# Redesigning a nanobody against Kbp

The target is Kbp, a potassium binding protein from Gammaproteobacteria. Its site spans helices and loops, combining a methionine and aromatic side chains with polar and charged neighbours.

Target sequence: MGIFDFIADAGEKLFSTDEDAAEKIYKQLSQGLPGMISDLKVDFHDGTVTLAGECNCARTKRVATLTAGNNQGVKAVNADALTVKTESAPPEATSAPSAPPADEEEPGEYYTIKRGDTLSAIAKHYYGHAMEYKKIFEANREVINDPDKIYPGQKIFIPKD

Starting nanobody: QVQLVESGGGLVQAGGSLRLSCAASERTDSIRFMGWFRQAPGKEREFVAAINWKDGVTDYADSVKGRFTISRDNNKNTISLQMNSLKPEDTAVYYCAALLEGDPYFLDEEFLHWGQGTQVTVSS

Backbone model:
Amino acid sequence: MGIFDFIADAGEKLFSTDEDAAEKIYKQLSQGLPGMISDLKVDFHDGTVTLAGECNCARTKRVATLTAGNNQGVKAVNADALTVKTESAPPEATSAPSAPPADEEEPGEYYTIKRGDTLSAIAKHYYGHAMEYKKIFEANREVINDPDKIYPGQKIFIPKD
Amino acid sequence: QVQLVESGGGLVQAGGSLRLSCAASERTDSIRFMGWFRQAPGKEREFVAAINWKDGVTDYADSVKGRFTISRDNNKNTISLQMNSLKPEDTAVYYCAALLEGDPYFLDEEFLHWGQGTQVTVSS
């Protein structure tokens, strides 16, 4: 994962200063991915979030990138300095069957939610079966609490069949 | 607490048609999904069709796609299953199922509310 583009008008509003935004994103990642990123650093400047640290697995890097980018005011996320442990297999309890690749280990694609979308409609488009929406939900579980609560401009991961 | 009441089951010749209906007996909270499952003797219950109540998007098991049509009544908490070109392998008890807004999410359960079932028998 290198630099990802995001829809700046979508997501939770970041308040006031670049340092406030960076601090808020840091808290989002620390709370949503507890213990999963070592030496996490977050910077925000001119619409770009820069992430650094060491993730326990590729899914953690993907989720961190999506979490940071799906905030209002964010145009891009630079995750070049966010590395993934290669010698330590991801903990099986957190990601083994659904472990995302560092862009290669979990095949899939990214999708930006449009007005009127539902996860079941997206699943029908990508998989041919609306009831497979749970596959999308599970892949984005750290950023989607409720399968019915998604918003236009939100970027999500669509795992391959 | 929703109650689901199926109707329309019966005996039909192969190649024939049946229409099943399922109604919620009382007004309920928002419906996320309603759908149909079936269980033949000695087999596990299997998915047949479902409809997302909010956007009307449907889904079908591959074995019934093109033959069965699920629809909803926009004015009532009611779904129907039009079953055409019926085959003996469609013989089963058909169950209506629902998932409501506010129901807990479980990884291994798609539906949390079930009807009593209606028998469909397709003879050769």
């Amino acid at each position: 994962m290198g630099i990802f583009d995001f829809i700046a008008d979508a997501g939770e509003k970041l308040f006031s200063t670049d340092e406030d935004a960076a601090e808020k994103i840091y808290k989002q990642l620390s709370q949503g991915l507890p213990g999963m990123i070592s030496d996490l650093k977050v910077d925000f400047h001119d619409g770009t979030v820069t992430l650094a640290g060491e993730c326990n697995c590729a899914r953690t890097k993907r989720v961190a990138t999506l979490t940071a980018g799906n905030n209002q005011g964010v145009k891009a996320v630079n995750a070049d300095a966010l590395t993934v442990k290669t010698e330590s297999a991801p903990p099986e309890a957190t990601s083994a069957p659904s472990a995302p690749p560092a862009d290669e280990e979990e095949p899939g694609e990214y999708y930006t939610i449009k007005r009127g979308d539902t996860l079941s409609a997206i699943a029908k488009h990508y998989y041919g079966h609306a009831m497979e929406y749970k596959k999308i939900f599970e892949a984005n579980r750290e950023v989607i609490n409720d399968p019915d609560k998604i918003y236009p401009g939100q970027k999500i991961f669509i795992p391959k069949d | 607490q929703v109650q689901l009441v199926e109707s329309g089951g019966g005996l039909v010749q192969a190649g024939g048609s049946l229409r099943l209906s399922c109604a919620a007996s009382e007004r309920t909270d928002s419906i996320r999904f309603m759908g149909w499952f079936r269980q033949a003797p000695g087999k596990e219950r299997e998915f047949v069709a479902a409809i997302n109540w909010k956007d009307g998007v449907t889904d079908y098991a591959d074995s019934v796609k093109g033959r069965f049509t699920i629809s909803r009544d926009n004015n009532k908490n009611t779904i129907s299953l039009q079953m055409n070109s019926l085959k003996p392998e469609d013989t089963a008890v058909y169950y209506c199922a629902a998932l409501l807004e506010g129901d807990p999410y479980f990884l291994d359960e798609e539906f949390l509310h079930w009807g009593q079932g209606t028998q469909v028998t397709v003879s050769s």

Numbering runs sequentially along each chain. Residues cited from 118 upward belong to Kbp, and all lower numbers to the binder, whose binding loops are CDR1, CDR2 and CDR3. All structures and binding effects here are computed, not measured. The baseline is the best design so far.

## Trial 1: F33A, F106D, D108G

What follows from replacing two rings and an aspartate?

Prediction: The variant scores far below the baseline. Phe33 in CDR1 originally touches Kbp's Ser120, Met131 and Tyr133. In CDR3, Phe106's backbone hydrogen-bonds to Lys134, while Asp108 has no stable partner. Lost hydrophobic packing may contribute, but the variant cannot be placed reliably.

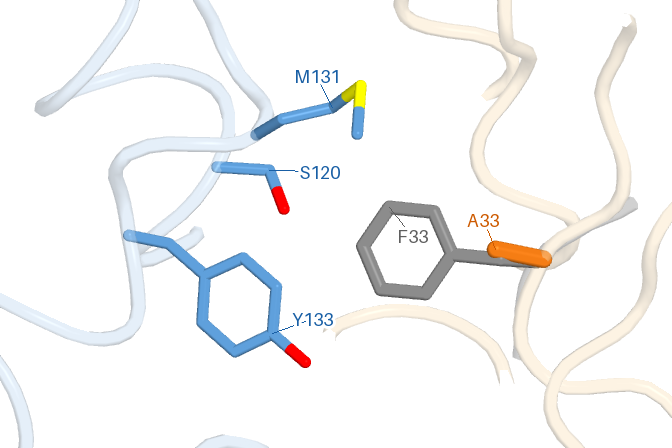
F33A beside Ser120, Met131 and Tyr133, with the old side chain gray, the new orange and target residues blue. Dashes in these pictures mark polar contacts in a single prediction; a bond that most other predictions lack is treated as absent in the text.

## Trial 2: T58I, D59N, D108Y

How does the binder fare without a hydroxyl and two negative charges?

Prediction: The modelled interface deteriorates sharply. In the baseline's CDR2, Thr58 hydrogen-bonds to Lys124, and Asp59 to His129 and the backbone of Ala130 and Met131. Neutral asparagine may accept those bonds less well, though the new geometry is uncertain.

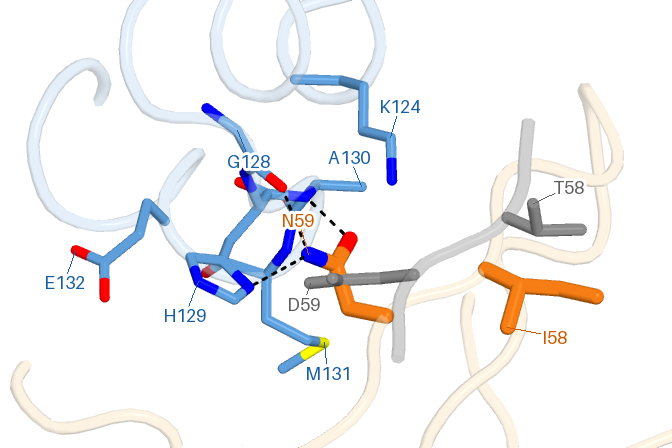
D59N and T58I near Lys124, His129, Ala130 and Met131.

## Trial 3: R32H, V57I, F111W

What if arginine becomes histidine while two hydrophobic residues grow?

Prediction: This design is far inferior by the score. Arg32 in CDR1 normally forms salt bridges with Asp146 and Asp148, which shorter, mostly neutral histidine would struggle to keep. Val57 rests against Ala121 and Lys124, and Phe111 against Met131. Their replacements' contacts remain unresolved.

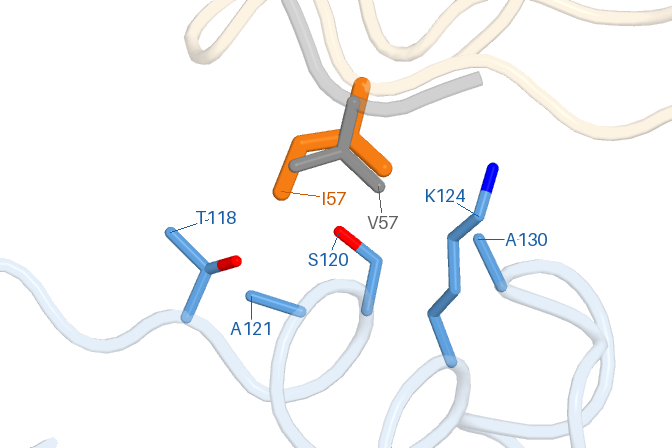
V57I near Ser120, Ala121 and Lys124.

## Trial 4: D55I, D59E, L107N

What comes of lengthening one acid and switching polarity at two positions?

Prediction: The changes are predicted to diminish binding greatly, with no dependable arrangement emerging. Isoleucine cannot reproduce Asp55's hydrogen bond to Thr118, glutamate may overreach Asp59's partners, and asparagine replaces a leucine lying against Glu138.

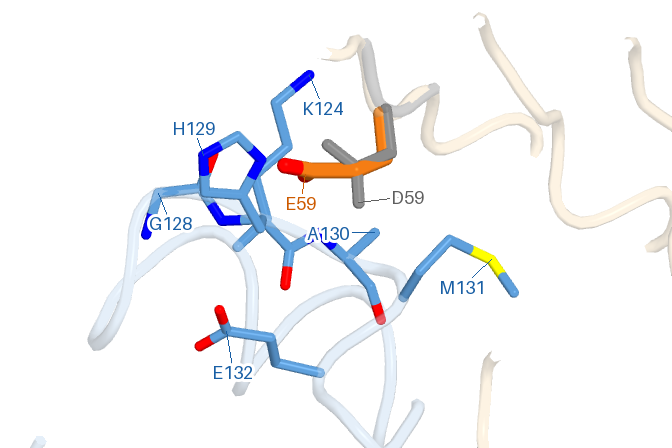
D59E overlaid on the earlier pose, near His129, Ala130 and Met131.

## Trial 5: R32H, V57F

How does His32 combine with a ring at position 57?

Prediction: The pair scores well below the baseline. Arg32's salt bridges are probably lost, and phenylalanine may crowd Val57's spot beside Ala121 and Lys124. Neither explanation has a trustworthy structure behind it.

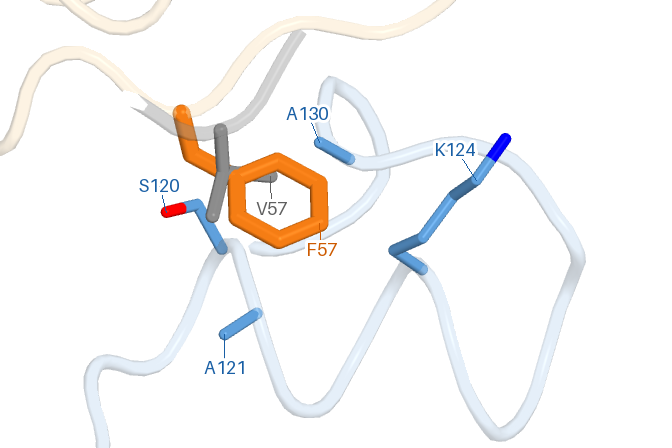
V57F beside Ala121, Lys124 and Ala130.

## Trial 6: F33Y, D55E, F111L

What do three conservative changes do?

Prediction: The modelled interface deteriorates severely, leaving the binder's placement unclear. Both phenylalanines originally touch Met131, and Asp55 bonds to Thr118. An added hydroxyl, a longer acid or a missing ring could each disturb that fit.

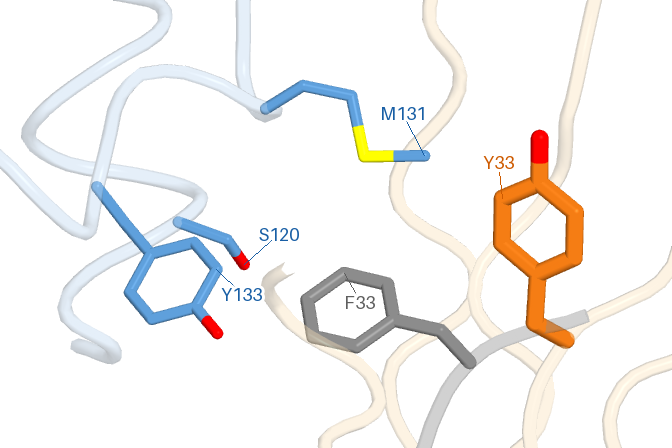
F33Y beside Ser120, Met131 and Tyr133.

## Trial 7: K54N, Y105D

What happens when CDR2 loses a positive charge and CDR3 gains a negative one?

Prediction: The result is inferior by the score. In the baseline, Lys54 pairs with Asp148, while Tyr105 touches Lys134 and Phe137 and hydrogen-bonds to Glu138. The new contacts are uncertain, but a more negative binder may suit these acidic partners poorly.

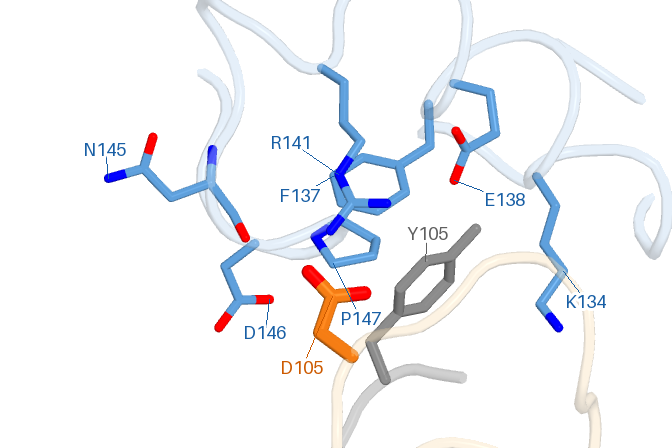
Y105D overlaid on the earlier pose, near Lys134, Phe137 and Glu138.

## Trial 8: V57T, D59W

How does CDR2 respond to a new hydroxyl and a large ring?

Prediction: Binding is predicted to diminish substantially, and no reliable complex emerges. Threonine adds polarity where valine meets Ala121 and Lys124. Tryptophan lacks Asp59's hydrogen-bond acceptors, a plausible cost.

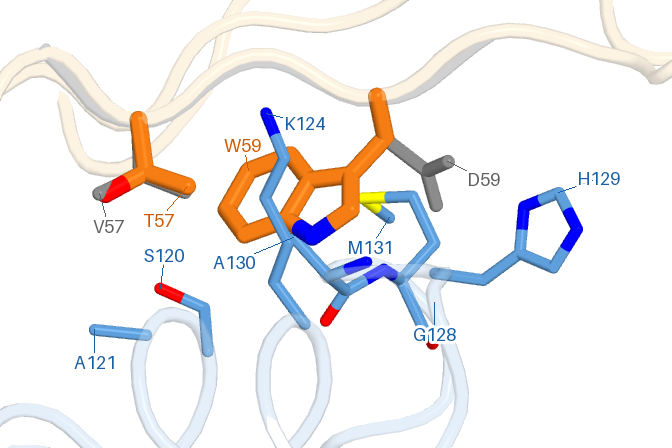
D59W and V57T overlaid on the earlier pose, near Ala121, Lys124, His129 and Met131.

## Trial 9: D29S, N52F

What do serine in CDR1 and phenylalanine in CDR2 bring?

Prediction: The modelled interface improves, and both changes join the baseline. Asn52's hydrogen bond to Ser120 gives way to a ring nestled against Ser120, Ala130, Met131 and Tyr133. Covering this partly hydrophobic patch probably helps, since position 29 has no lasting contact either way, though neither change is tested alone. Asp55 gains a hydrogen bond to Ser120, while Phe33 loses touch with Ser120 and Tyr105 with Lys134.

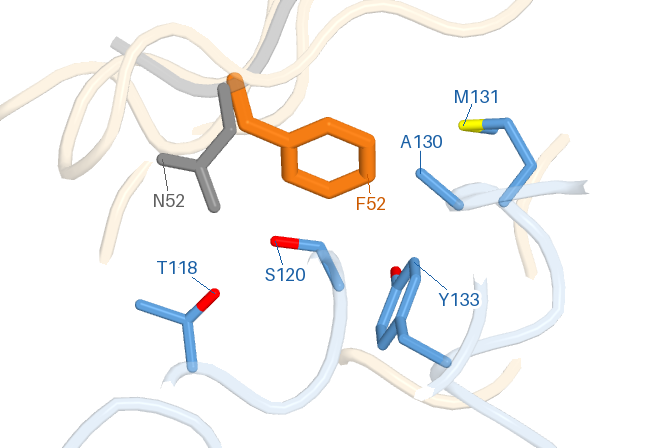
N52F among Ser120, Ala130, Met131 and Tyr133.

## Trial 10: Y105G, L107P

How do flexible glycine and rigid proline affect CDR3?

Prediction: The score is about level, so the baseline stays. Glycine gives up Tyr105's current contacts with Tyr133 and Pro147. Unlike Leu107, now without a steady partner, Pro107 touches Phe137 and bonds through its backbone to Lys134, perhaps compensating.

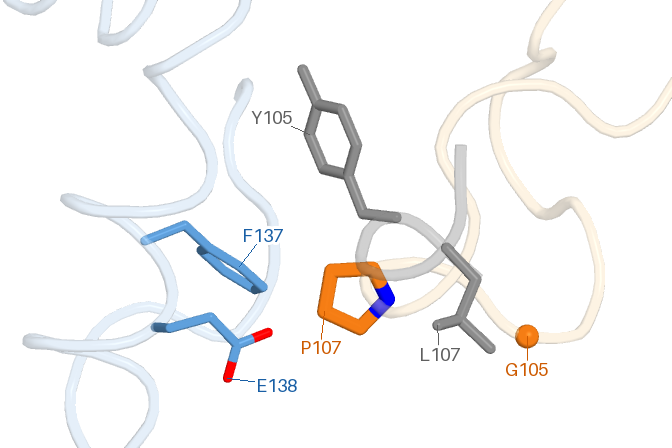
Y105G and L107P near Phe137 and Glu138, with the old binder overlaid on the new pose.

## Trial 11: Y105R, F106P

What if arginine and proline replace neighbouring CDR3 rings?

Prediction: Modelled binding is essentially unchanged, and neither change is kept. Arg105 retains contact with Pro147, hydrogen-bonds to Tyr133 and forms a salt bridge with Asp148. Position 106 trades packing against Phe137 for a backbone bond to Lys134. Gains and losses may cancel.

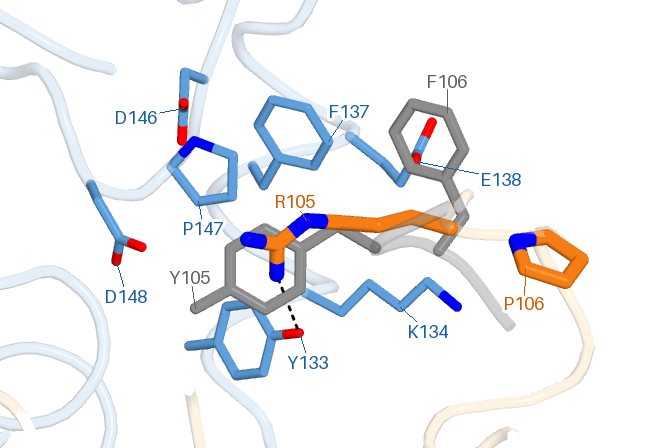
Y105R and F106P near Tyr133, Lys134, Phe137 and Asp148.

## Trial 12: A50V, Y105W

What does extra bulk in CDR2 and CDR3 do?

Prediction: The variant scores below the baseline. Trp105 adds Phe137 to tyrosine's contacts, and Val50 touches Met131 as alanine does. However, framework Phe47 and Asp59 both lose contact with Met131, including Asp59's bond to its backbone. Valine may be crowding the methionine's surroundings.

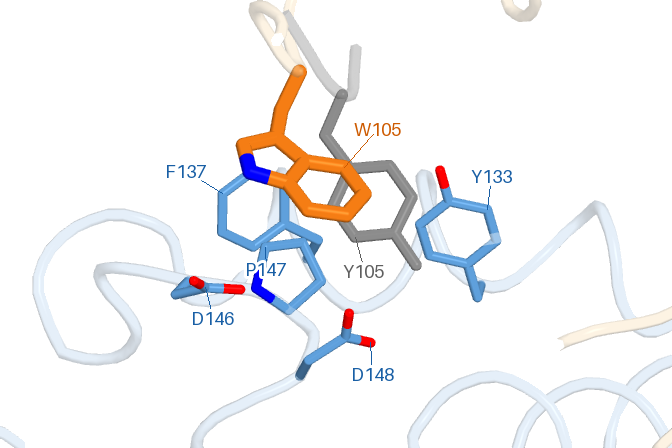
Y105W beside Tyr133, Phe137 and Pro147.

## Trial 13: F52I, T58I

How do two isoleucines fare in CDR2?

Prediction: The design is markedly inferior by the score. Ile58 preserves the backbone bond to Lys124. Ile52 still meets Ser120 and Tyr133 but no longer reaches Ala130 or Met131, suggesting that the ring's breadth matters. Arg32 gains a contact with Pro147, apparently too little to compensate.

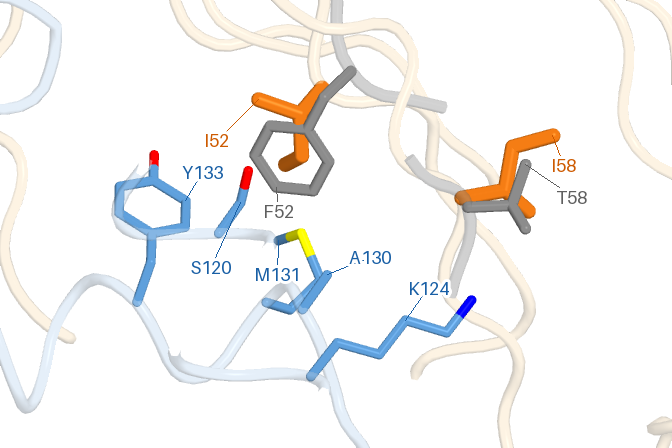
F52I and T58I near Ser120, Lys124, Met131 and Tyr133.

## Trial 14: D59W, L99H

What follows from new rings in CDR2 and CDR3?

Prediction: The modelled interface deteriorates greatly, and the binder's position becomes uncertain. Leu99 only grazes Tyr133 in the baseline, so losing Asp59's bonds to His129, Ala130 and Met131 seems the likelier cause.

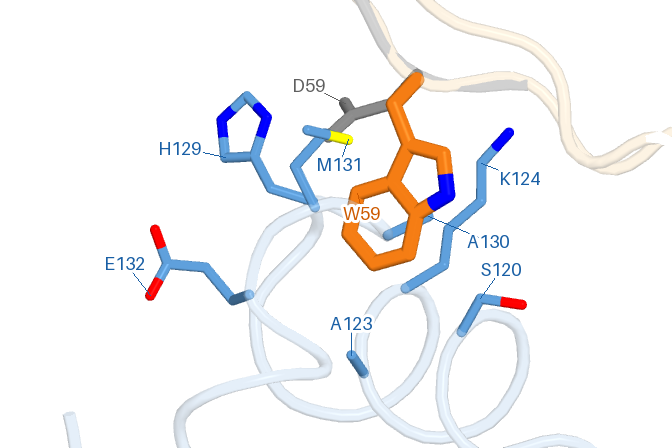
D59W overlaid on the earlier pose, near His129, Ala130 and Met131.

## Trial 15: D55G, P104D, Y105G

What do two glycines and a proline-to-aspartate swap do?

Prediction: Together they are predicted to boost binding, and all three enter the baseline. Gly55 gives up hydrogen bonds to Thr118 and Ser120, and Gly105 loses Tyr133 and Pro147. Position 104 has no steady partner before or after. Elsewhere, Arg32 gains packing against Pro147, and Leu107 against Lys134. More flexible loops may settle better, but the contacts alone do not explain the gain.

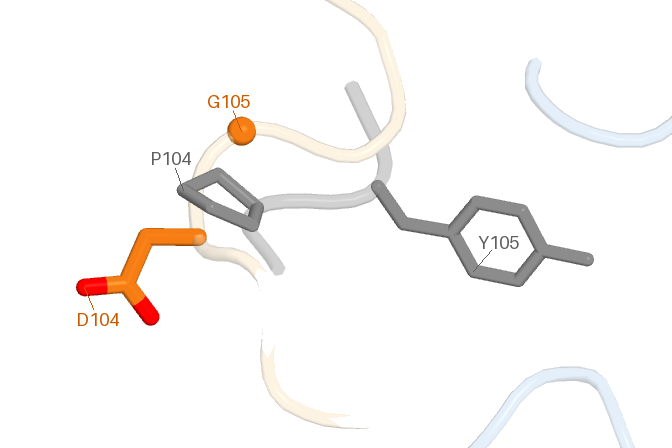
Y105G and P104D, with the old binder overlaid on the new pose and no target residue near enough to draw.

## Trial 16: R32E, V57E

How do glutamates in CDR1 and CDR2 affect the fit?

Prediction: This pair scores far below the baseline. Glu57 gains hydrogen bonds to Thr118 and Ser120 but loses valine's contact with Lys124. Glu32 replaces two salt bridges with a negative charge near Asp148, and Lys54 no longer rests against that residue. Charge repulsion is a likely contributor.

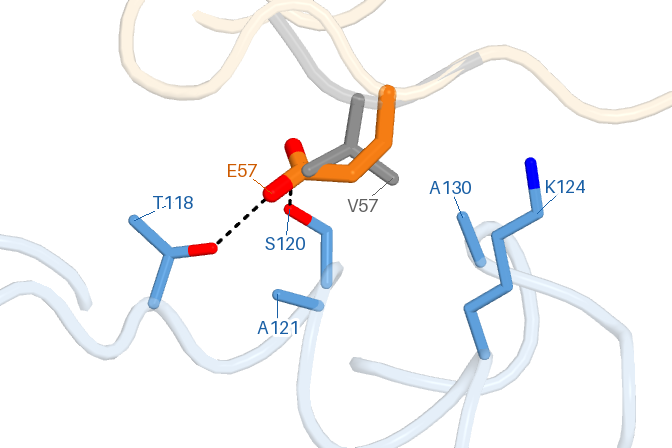
V57E beside Thr118, Ser120, Ala121 and Lys124.

## The resulting design: D29S, N52F, D55G, P104D, Y105G

The best design comes from trial 15 and scores far above the start. Its interface is predicted with moderate confidence.

Final sequence: QVQLVESGGGLVQAGGSLRLSCAASERTSSIRFMGWFRQAPGKEREFVAAIFWKGGVTDYADSVKGRFTISRDNNKNTISLQMNSLKPEDTAVYYCAALLEGDDGFLDEEFLHWGQGTQVTVSS

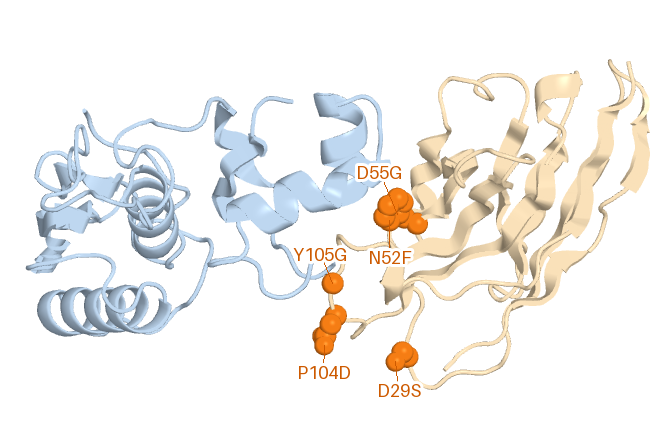
The final complex, with Kbp pale blue, the binder pale orange and changed side chains as orange spheres.

## What Kbp wants from a binder

The predictions favor a snug hydrophobic surround for Kbp's Met131, built from binder Phe33, Phe47, small Ala50 and aromatic Phe52. Beside it, they favor aspartate at 59, bonding to His129 and the adjacent backbone, and compact Val57 against Ala121 and Lys124. Positive Arg32 and Lys54 complement the target's acidic loop at Asp146 and Asp148.

Positions 55 and 105 can do without side chains in some combinations. The predictions disfavor designs that replace Asp59 or Phe33, remove Arg32's charge, swap Phe52 for isoleucine, or enlarge positions 50 and 57. Because every trial combines changes, each single-position preference remains an inference.